# Designing a minibinder against Deinococcus histidinol phosphatase

The target is histidinol phosphatase from Deinococcus, possibly a single domain of it: MQNNLVFRAGVQVMRVDLHVHTEVSHDCRTPLRDIPAWMLRTNTRVIAVTDHDQARGGPELARIVADLGLQGRLSIIPGAEITTTEGELNALFLQERIPKGLTPEETVREIKAQGGLVMLQHGFDPLKRYRLRPEATRRIAADIDVVEVFNSRLSRHHWNGVALAWAQQRGLPVCAGSDAHTLRDIGEAWVETPFRTVRTPAELLAALRDGVVGGHWTHPVYAYGRKQWRTLNGRFRRPR

The starting binder is: SRQRAVLLYAIRQTIIELDDPEGRREALRMLRVVERNDFGDEEFARRVRAILNFLRMQGPDPKEAADILEEVLDRMMQ

Modelled complex:
Amino acid sequence: MQNNLVFRAGVQVMRVDLHVHTEVSHDCRTPLRDIPAWMLRTNTRVIAVTDHDQARGGPELARIVADLGLQGRLSIIPGAEITTTEGELNALFLQERIPKGLTPEETVREIKAQGGLVMLQHGFDPLKRYRLRPEATRRIAADIDVVEVFNSRLSRHHWNGVALAWAQQRGLPVCAGSDAHTLRDIGEAWVETPFRTVRTPAELLAALRDGVVGGHWTHPVYAYGRKQWRTLNGRFRRPR
Amino acid sequence: SRQRAVLLYAIRQTIIELDDPEGRREALRMLRVVERNDFGDEEFARRVRAILNFLRMQGPDPKEAADILEEVLDRMMQ
Repeated sequence: MQNNLVFRAGVQVMRVDLHVHTEVSHDCRTPLRDIPAWMLRTNTRVIAVTDHDQARGGPELARIVADLGLQGRLSIIPGAEITTTEGELNALFLQERIPKGLTPEETVREIKAQGGLVMLQHGFDPLKRYRLRPEATRRIAADIDVVEVFNSRLSRHHWNGVALAWAQQRGLPVCAGSDAHTLRDIGEAWVETPFRTVRTPAELLAALRDGVVGGHWTHPVYAYGRKQWRTLNGRFRRPR
Repeated sequence: SRQRAVLLYAIRQTIIELDDPEGRREALRMLRVVERNDFGDEEFARRVRAILNFLRMQGPDPKEAADILEEVLDRMMQ
């Protein structure tokens, strides 16, 4: 397995990607067994597994990492992307699955009851059909622990900037998420931070505080290619 | 300040993704004045609101972004 070490000013650094789907999600086919090698290759040492309404992907991947003897080099955060009555909300450090279809407030309570973190992902992009509704975001804003300020899959890149401004004004920790649906998507958005294992919410929040957000954004219309665009009477013409 | 820099960054990202090249050029011109000068809070807010009002005229996406960014500005100025 290729293991890329990266250093900044003599300090080993790593990438943290907090929004990853796996074969556990209905819309993703990425085999769990392929993820550890890819994480090493891209120096993505921490991921959160946020499969749709399922919490088992993270624990299963962590077991694979342990079986490979990689627990000291890779950290897997168990989580989920949870469907609420008013849109989706990410949870980090889940121990048990939270049922879909609860209100945002009930979902927050369930996350907090397990000692988990509430993450607001892709919260401002109006073309993200399942984004948490703005009214719900306002109601639970005080309960948000982390804001995704870089998502690789937004309809427009400027929504990342809007999320950053919103989070920073509130003094909220910020993160990045690739919203990966293929193996190669993993690590396309990151926080780069000094290397450490991340096993607890406090350790994650410290790593985010010490880090710098980065990532690659690809316009969704360009990613689907010119054939789809032409079929839909396309208004966009080229990849960037 | 850090808060100002992040707000202006978000505004710049919204401007560069405008569909209309002339709108993009005008909004960038307005933004550069704010970036190049160390205005006091009232003048900064007045000039930023003018940019946000201009963005509201550029389409539904920049309008929604401007609405959120004005909430950010208002909280900064409290």

All structures and binding effects described here are predicted by computation, and none is an experimental result.

1. The first candidate carries E17D and D61G. Binder Glu17, in helix 1, hydrogen-bonds to target Arg156, His157 and His158; Asp61, in helix 4, forms a salt bridge with Arg156 and lies against Trp159. Predicted binding is weaker, and the starting design remains the running best. The shorter Asp17 no longer reaches His157, while Gly61 loses the salt bridge and only grazes Trp159. Either loss could contribute.

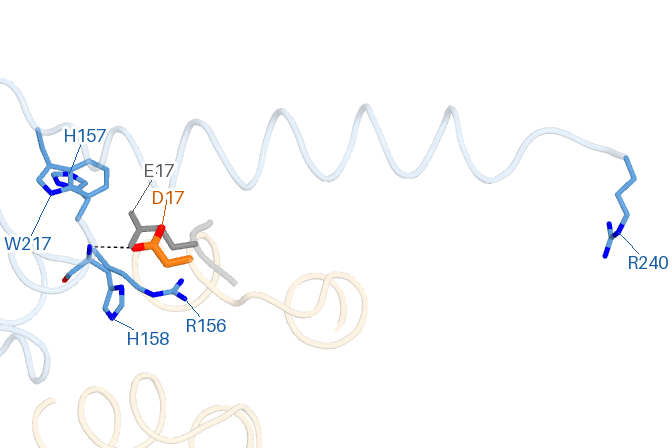
E17D beside target Arg156, His157 and His158, with the old side chain gray, the new one orange and target residues blue. Dashes in these pictures mark polar contacts in a single prediction; only those that persist from model to model count as bonds in the text.

2. A10K and E64N alter binder Ala10, which rests on target Gly161, and Glu64, which contacts Pro126 and Trp159 and pairs with Arg131. Together they are predicted to destabilize the complex greatly, and both are dropped. No reliable pose emerges. An alanine facing a glycine suggests a close approach with little room for lysine, although the effect of Asn64 cannot be separated.

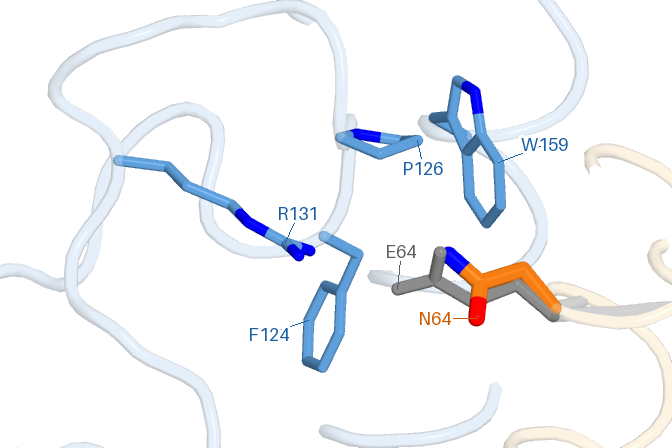
E64N overlaid on the earlier pose, near target Phe124, Pro126, Arg131 and Trp159.

3. This candidate combines R2I, A10L, I68L and E71T. Binder Arg2 brushes target Gln168, Ala10 meets Gly161, Ile68 sits against Phe124 and Val162, and Glu71 pairs with Arg138. Predicted binding is much weaker, so the running best stands. The placement is uncertain, but crowding at position 10 and removal of the Glu71 charge are plausible causes.

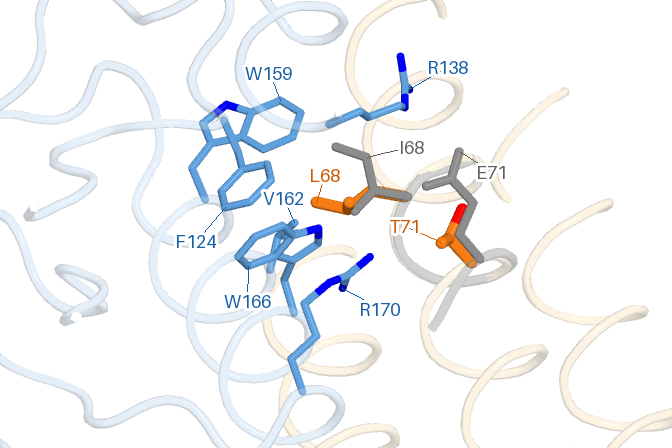
I68L and E71T overlaid on the earlier pose, near target Phe124, Arg138 and Val162.

4. Next come A10M, Q13S, E17H and L69W. In the binder, Ala10 faces target Gly161, Gln13 touches His158, Glu17 bonds to the Arg156–His158 segment, and Leu69 contacts Val162. The set is predicted to destabilize the complex severely and is discarded. The model finds no dependable arrangement; methionine and tryptophan may simply be too large for the spaces they inherit.

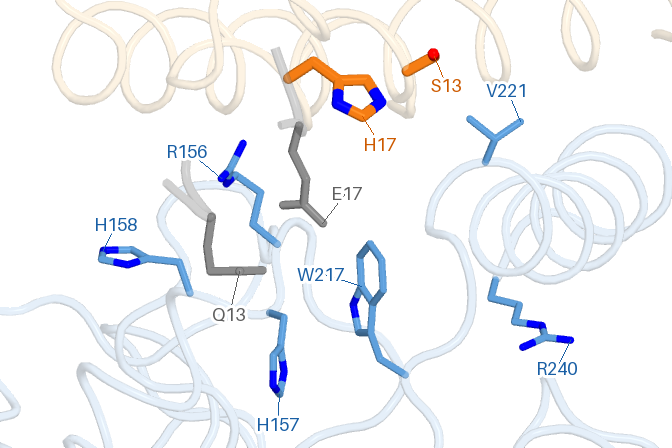
E17H and Q13S near target Arg156, His157 and His158.

5. V6W changes only binder Val6, in helix 1, which nestles against target Leu164, Ala165 and Gln168. Predicted binding is far weaker, and valine stays. Although the new pose is unreliable, this loss belongs to a single mutation. The likely reason is that an indole ring cannot fit where a compact side chain lies against the target helix.

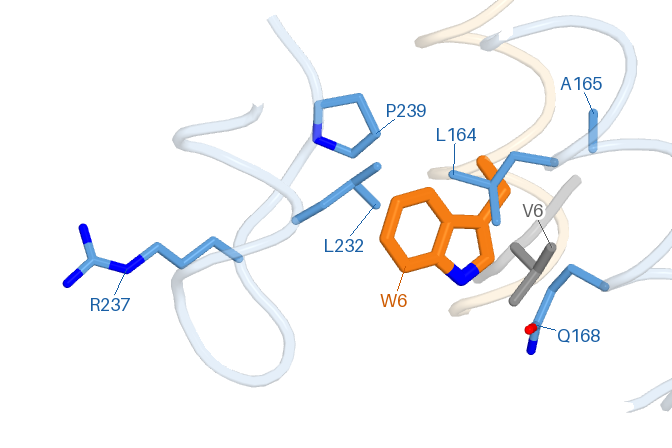
V6W near target Leu164, Ala165 and Gln168.

6. D61E lengthens the binder acid that pairs with target Arg156 and touches Trp159. Predicted binding is essentially unchanged, and the mutation is not adopted. Glu61 keeps both interactions, though it also approaches the like charge of target Asp125. Either acid seems able to serve here.

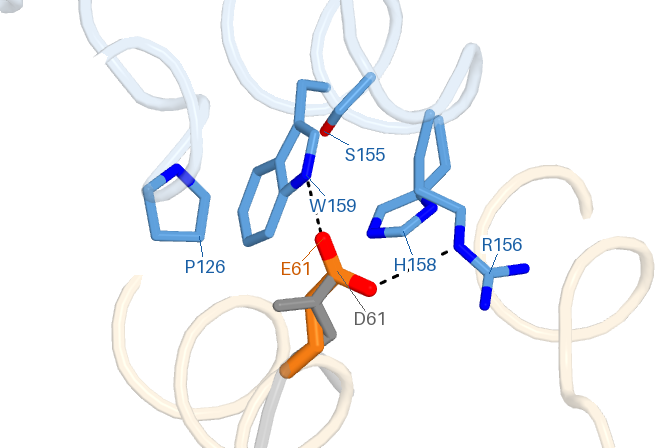
D61E near target Arg156 and Trp159, with the old binder overlaid on the new pose.

7. D19N, E64A, L69T and E71D are introduced together. Binder Asp19, in a loop, pairs with target Arg156, Glu64 with Arg131, and Glu71 with Arg138, while Leu69 touches Val162. The candidate is predicted to destabilize the complex markedly and is set aside. With no trustworthy pose, the explanation is tentative: acids are removed or shortened just as a hydrophobic contact becomes smaller and more polar.

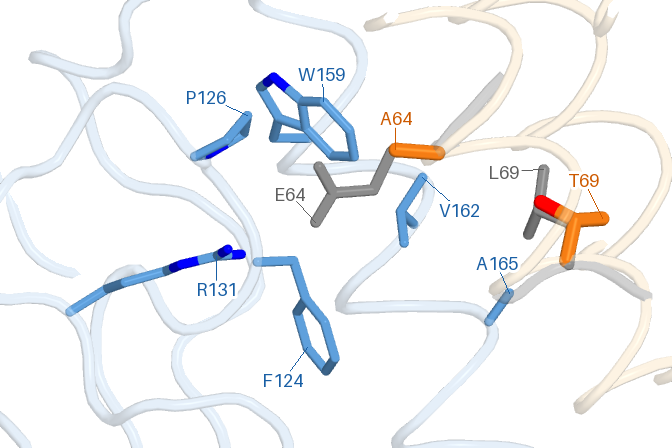
E64A and L69T overlaid on the earlier pose, near target Arg131, Trp159 and Val162.

8. The mutations here are R2A, E64A, A65G and V72I. Binder Arg2 skims target Gln168, Glu64 and Ala65 both contact Trp159, and Val72 meets Ala165 and Gln169. Predicted binding is weaker, and none is retained. The pose is again doubtful. Trimming positions 64 and 65 may uncover Trp159, and glycine could also loosen helix 4.

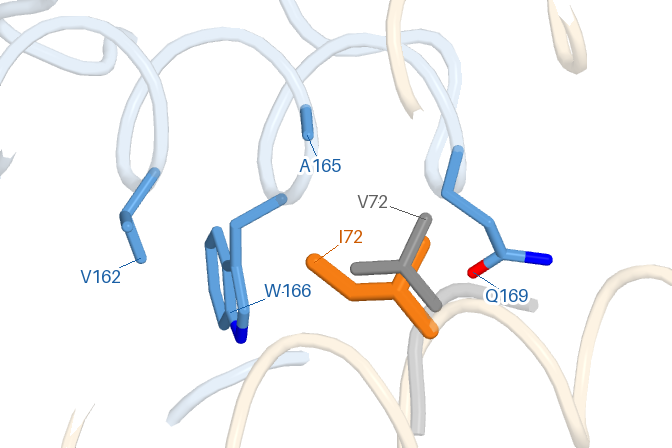
V72I near target Val162, Ala165, Trp166 and Gln169.

9. A10S, D19F, I68Y and L69R replace the binder's contact with target Gly161, a salt bridge to Arg156, and the hydrophobic pair against Val162. Predicted binding is much weaker, leaving the running best intact. No convincing complex is modelled. Placing a charged arginine and a bulky tyrosine on a nonpolar patch could be costly, as could losing Asp19.

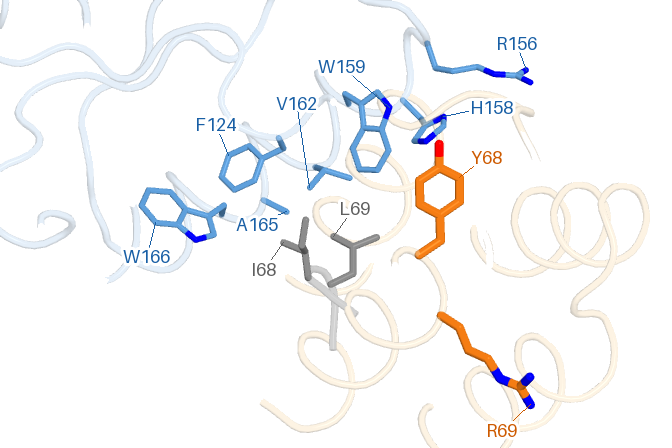
I68Y and L69R overlaid on the earlier pose, near target Phe124, Trp159 and Val162.

10. This candidate brings together E17D, D19E, E64L and R75K. Binder Glu17 and Asp19 engage the target around Arg156, Glu64 pairs with Arg131, and Arg75 hydrogen-bonds to Gln169 beside Arg170. Predicted binding barely changes, and the starting design is kept. Asp17 holds only His158, Glu19 preserves its salt bridge, Leu64 keeps Pro126 and Trp159 without the ion pair, and Lys75 loses the hydrogen bond. Tolerance of Asp17 here hints that D61G mattered more in candidate 1.

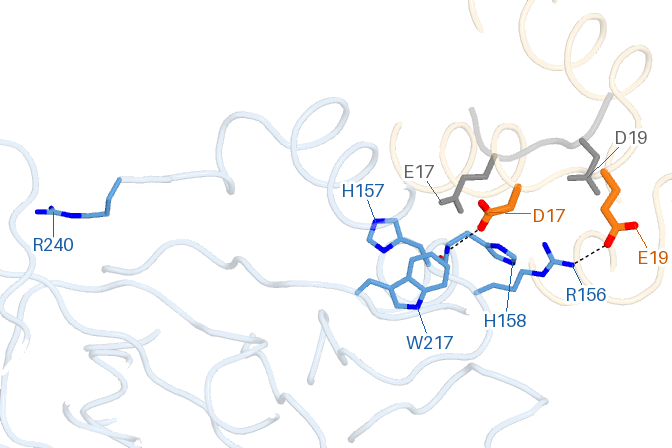
E17D and D19E near target Arg156, His157 and His158.

11. E17G and E64L remove the binder carboxylates that engage target His157 and His158 at one site and Arg131 at the other. Predicted binding is about the same, so the running best holds. Gly17 retains just a backbone hydrogen bond to Arg156, binder Thr14 loses touch with His158, and Leu64 lies against Pro126 and Trp159. Either the lost contacts are worth less than they appear, or leucine compensates.

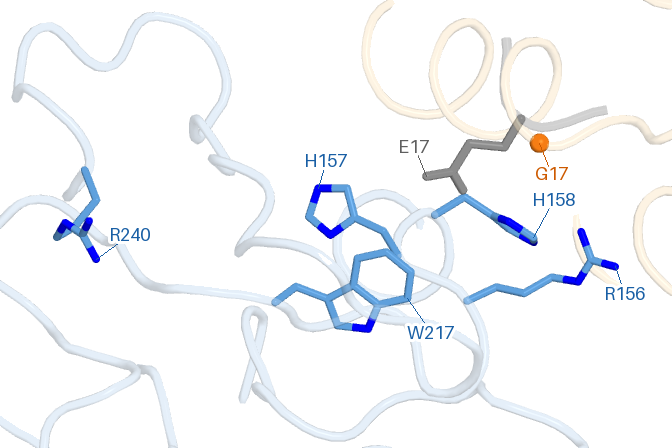
E17G near target Arg156, His157 and His158.

12. Q13E places a charge in helix 1, where binder Gln13 leans on target His158. The mutation is predicted to stabilize the complex, and this candidate becomes the running best. Glu13 keeps that contact and gains a hydrogen bond to His157. A carboxylate is a strong acceptor and probably suits these histidines better than an amide of similar size.

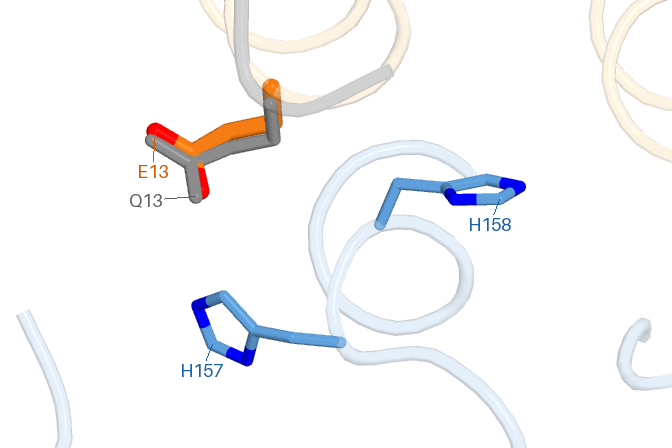
Q13E beside target His157 and His158.

13. A5E and D61E are made on the Glu13 design. Binder Ala5 has no steady target contact, and in this model Asp61 touches only target Trp159. Predicted binding stays level, and neither is carried forward. Glu5 finds no lasting partner, while Glu61 forms a salt bridge with Arg156 that brings no evident gain.

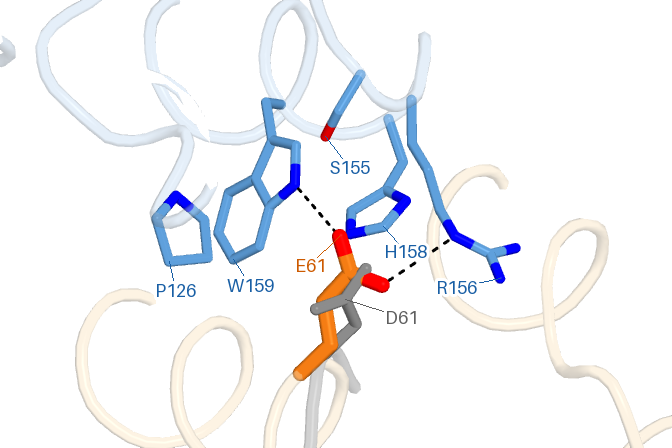
D61E near target Arg156 and Trp159.

14. E17V, D19A, E64A and L69I affect the binder acids facing target Arg156, His157, His158 and Arg131, along with the leucine on Val162. Predicted binding is far weaker, and the Glu13 design stays. There is no reliable pose. Since the Glu17 and Glu64 charges were dispensable in candidate 11, suspicion falls on the loss of Asp19 or on the particular shapes introduced.

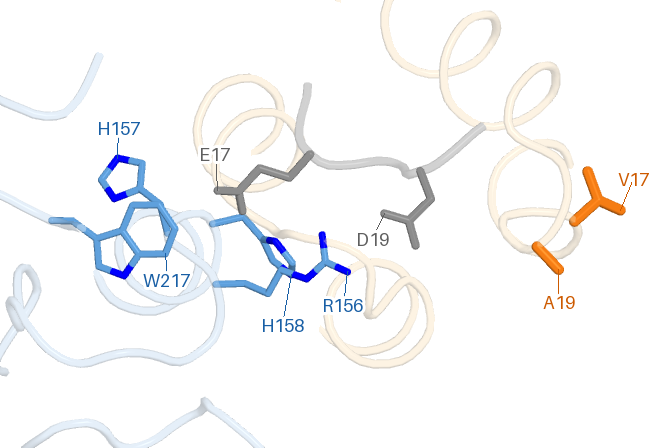
E17V and D19A overlaid on the earlier pose, near target Arg156, His157 and His158.

15. T14V and E64V alter binder Thr14, against target His158, and Glu64, which touches Pro126 and Trp159 and pairs with Arg131. Predicted binding is stronger, and both join the running best. Val14 still contacts His158, and Val64 contacts only Trp159. No new partner explains the gain. Nonpolar groups may cover these rings at a lower cost in shed water, though neither valine is tested alone.

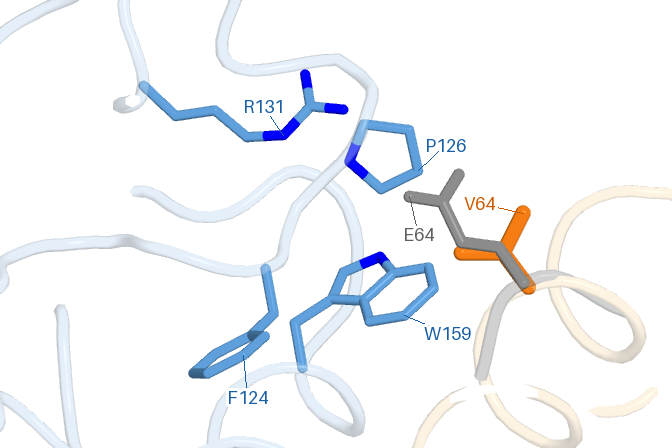
E64V near target Phe124, Pro126, Arg131 and Trp159.

16. R2M, A5E, Q58K and D61E follow. Binder Arg2 scarcely reaches target Gln168, Ala5 and Gln58 (helix 3) lack steady contacts, and Asp61 engages Arg156 and Trp159. The combination is predicted to stabilize the complex and becomes the running best. Met2 settles against the target loop at Arg235 and Phe236, Glu61 keeps its partners and also lies along Arg156, and Glu5 and Lys58 make no lasting contact. Because A5E and D61E were neutral earlier, methionine packing is a plausible contributor, but it is not isolated.

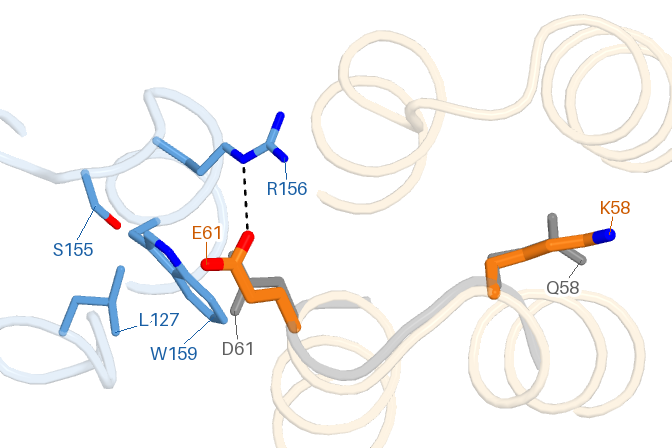
D61E and Q58K with target Arg156 and Trp159, the old binder overlaid on the new pose.

Candidate 16 is the best overall, carrying R2M, A5E, Q13E, T14V, Q58K, D61E and E64V. Its interface is modelled with confidence, and its predicted binding is much stronger than that of the starting design.

Its sequence is: SMQREVLLYAIREVIIELDDPEGRREALRMLRVVERNDFGDEEFARRVRAILNFLRMKGPEPKVAADILEEVLDRMMQ

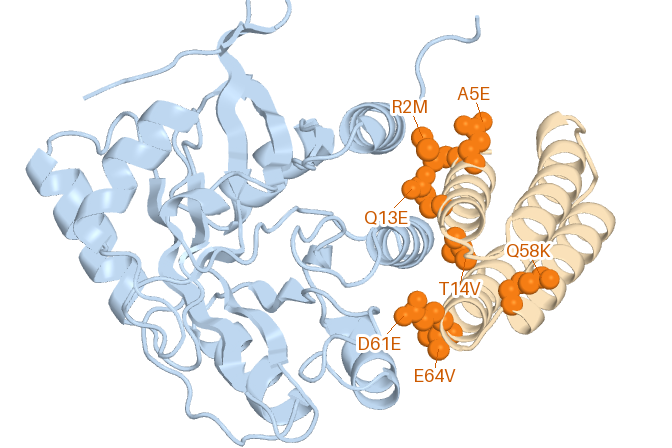
The final complex, with the target pale blue, the binder pale orange and side chains that differ from the start as orange spheres.

The predictions favor a binder whose helices 1 and 4 fit closely along the target helix from His157 to Arg170. That means compact side chains at binder positions 6, 10 and 65, facing Leu164, Gly161 and Trp159, and aliphatic ones at 68, 69 and 72, covering Phe124, Val162 and Ala165. Valines at 14 and 64 and methionine at 2 accompany predicted gains, although only in combinations.

Around this core, the models favor acids: at binder positions 19 and 61 for target Arg156, at 71 for Arg138, and at 13 near the histidines. Glu13 is the only gain isolated to a single mutation, though its hydrogen bond to His157 is absent from the final model. Glu17 is well connected but appears replaceable, and the salt bridge to Arg131 is not required.

The clearest thing to avoid is tryptophan at binder position 6. Enlarging Ala10, replacing Leu69 and removing the charge at 19 also look risky: every candidate doing so has much weaker predicted binding, though always alongside other mutations.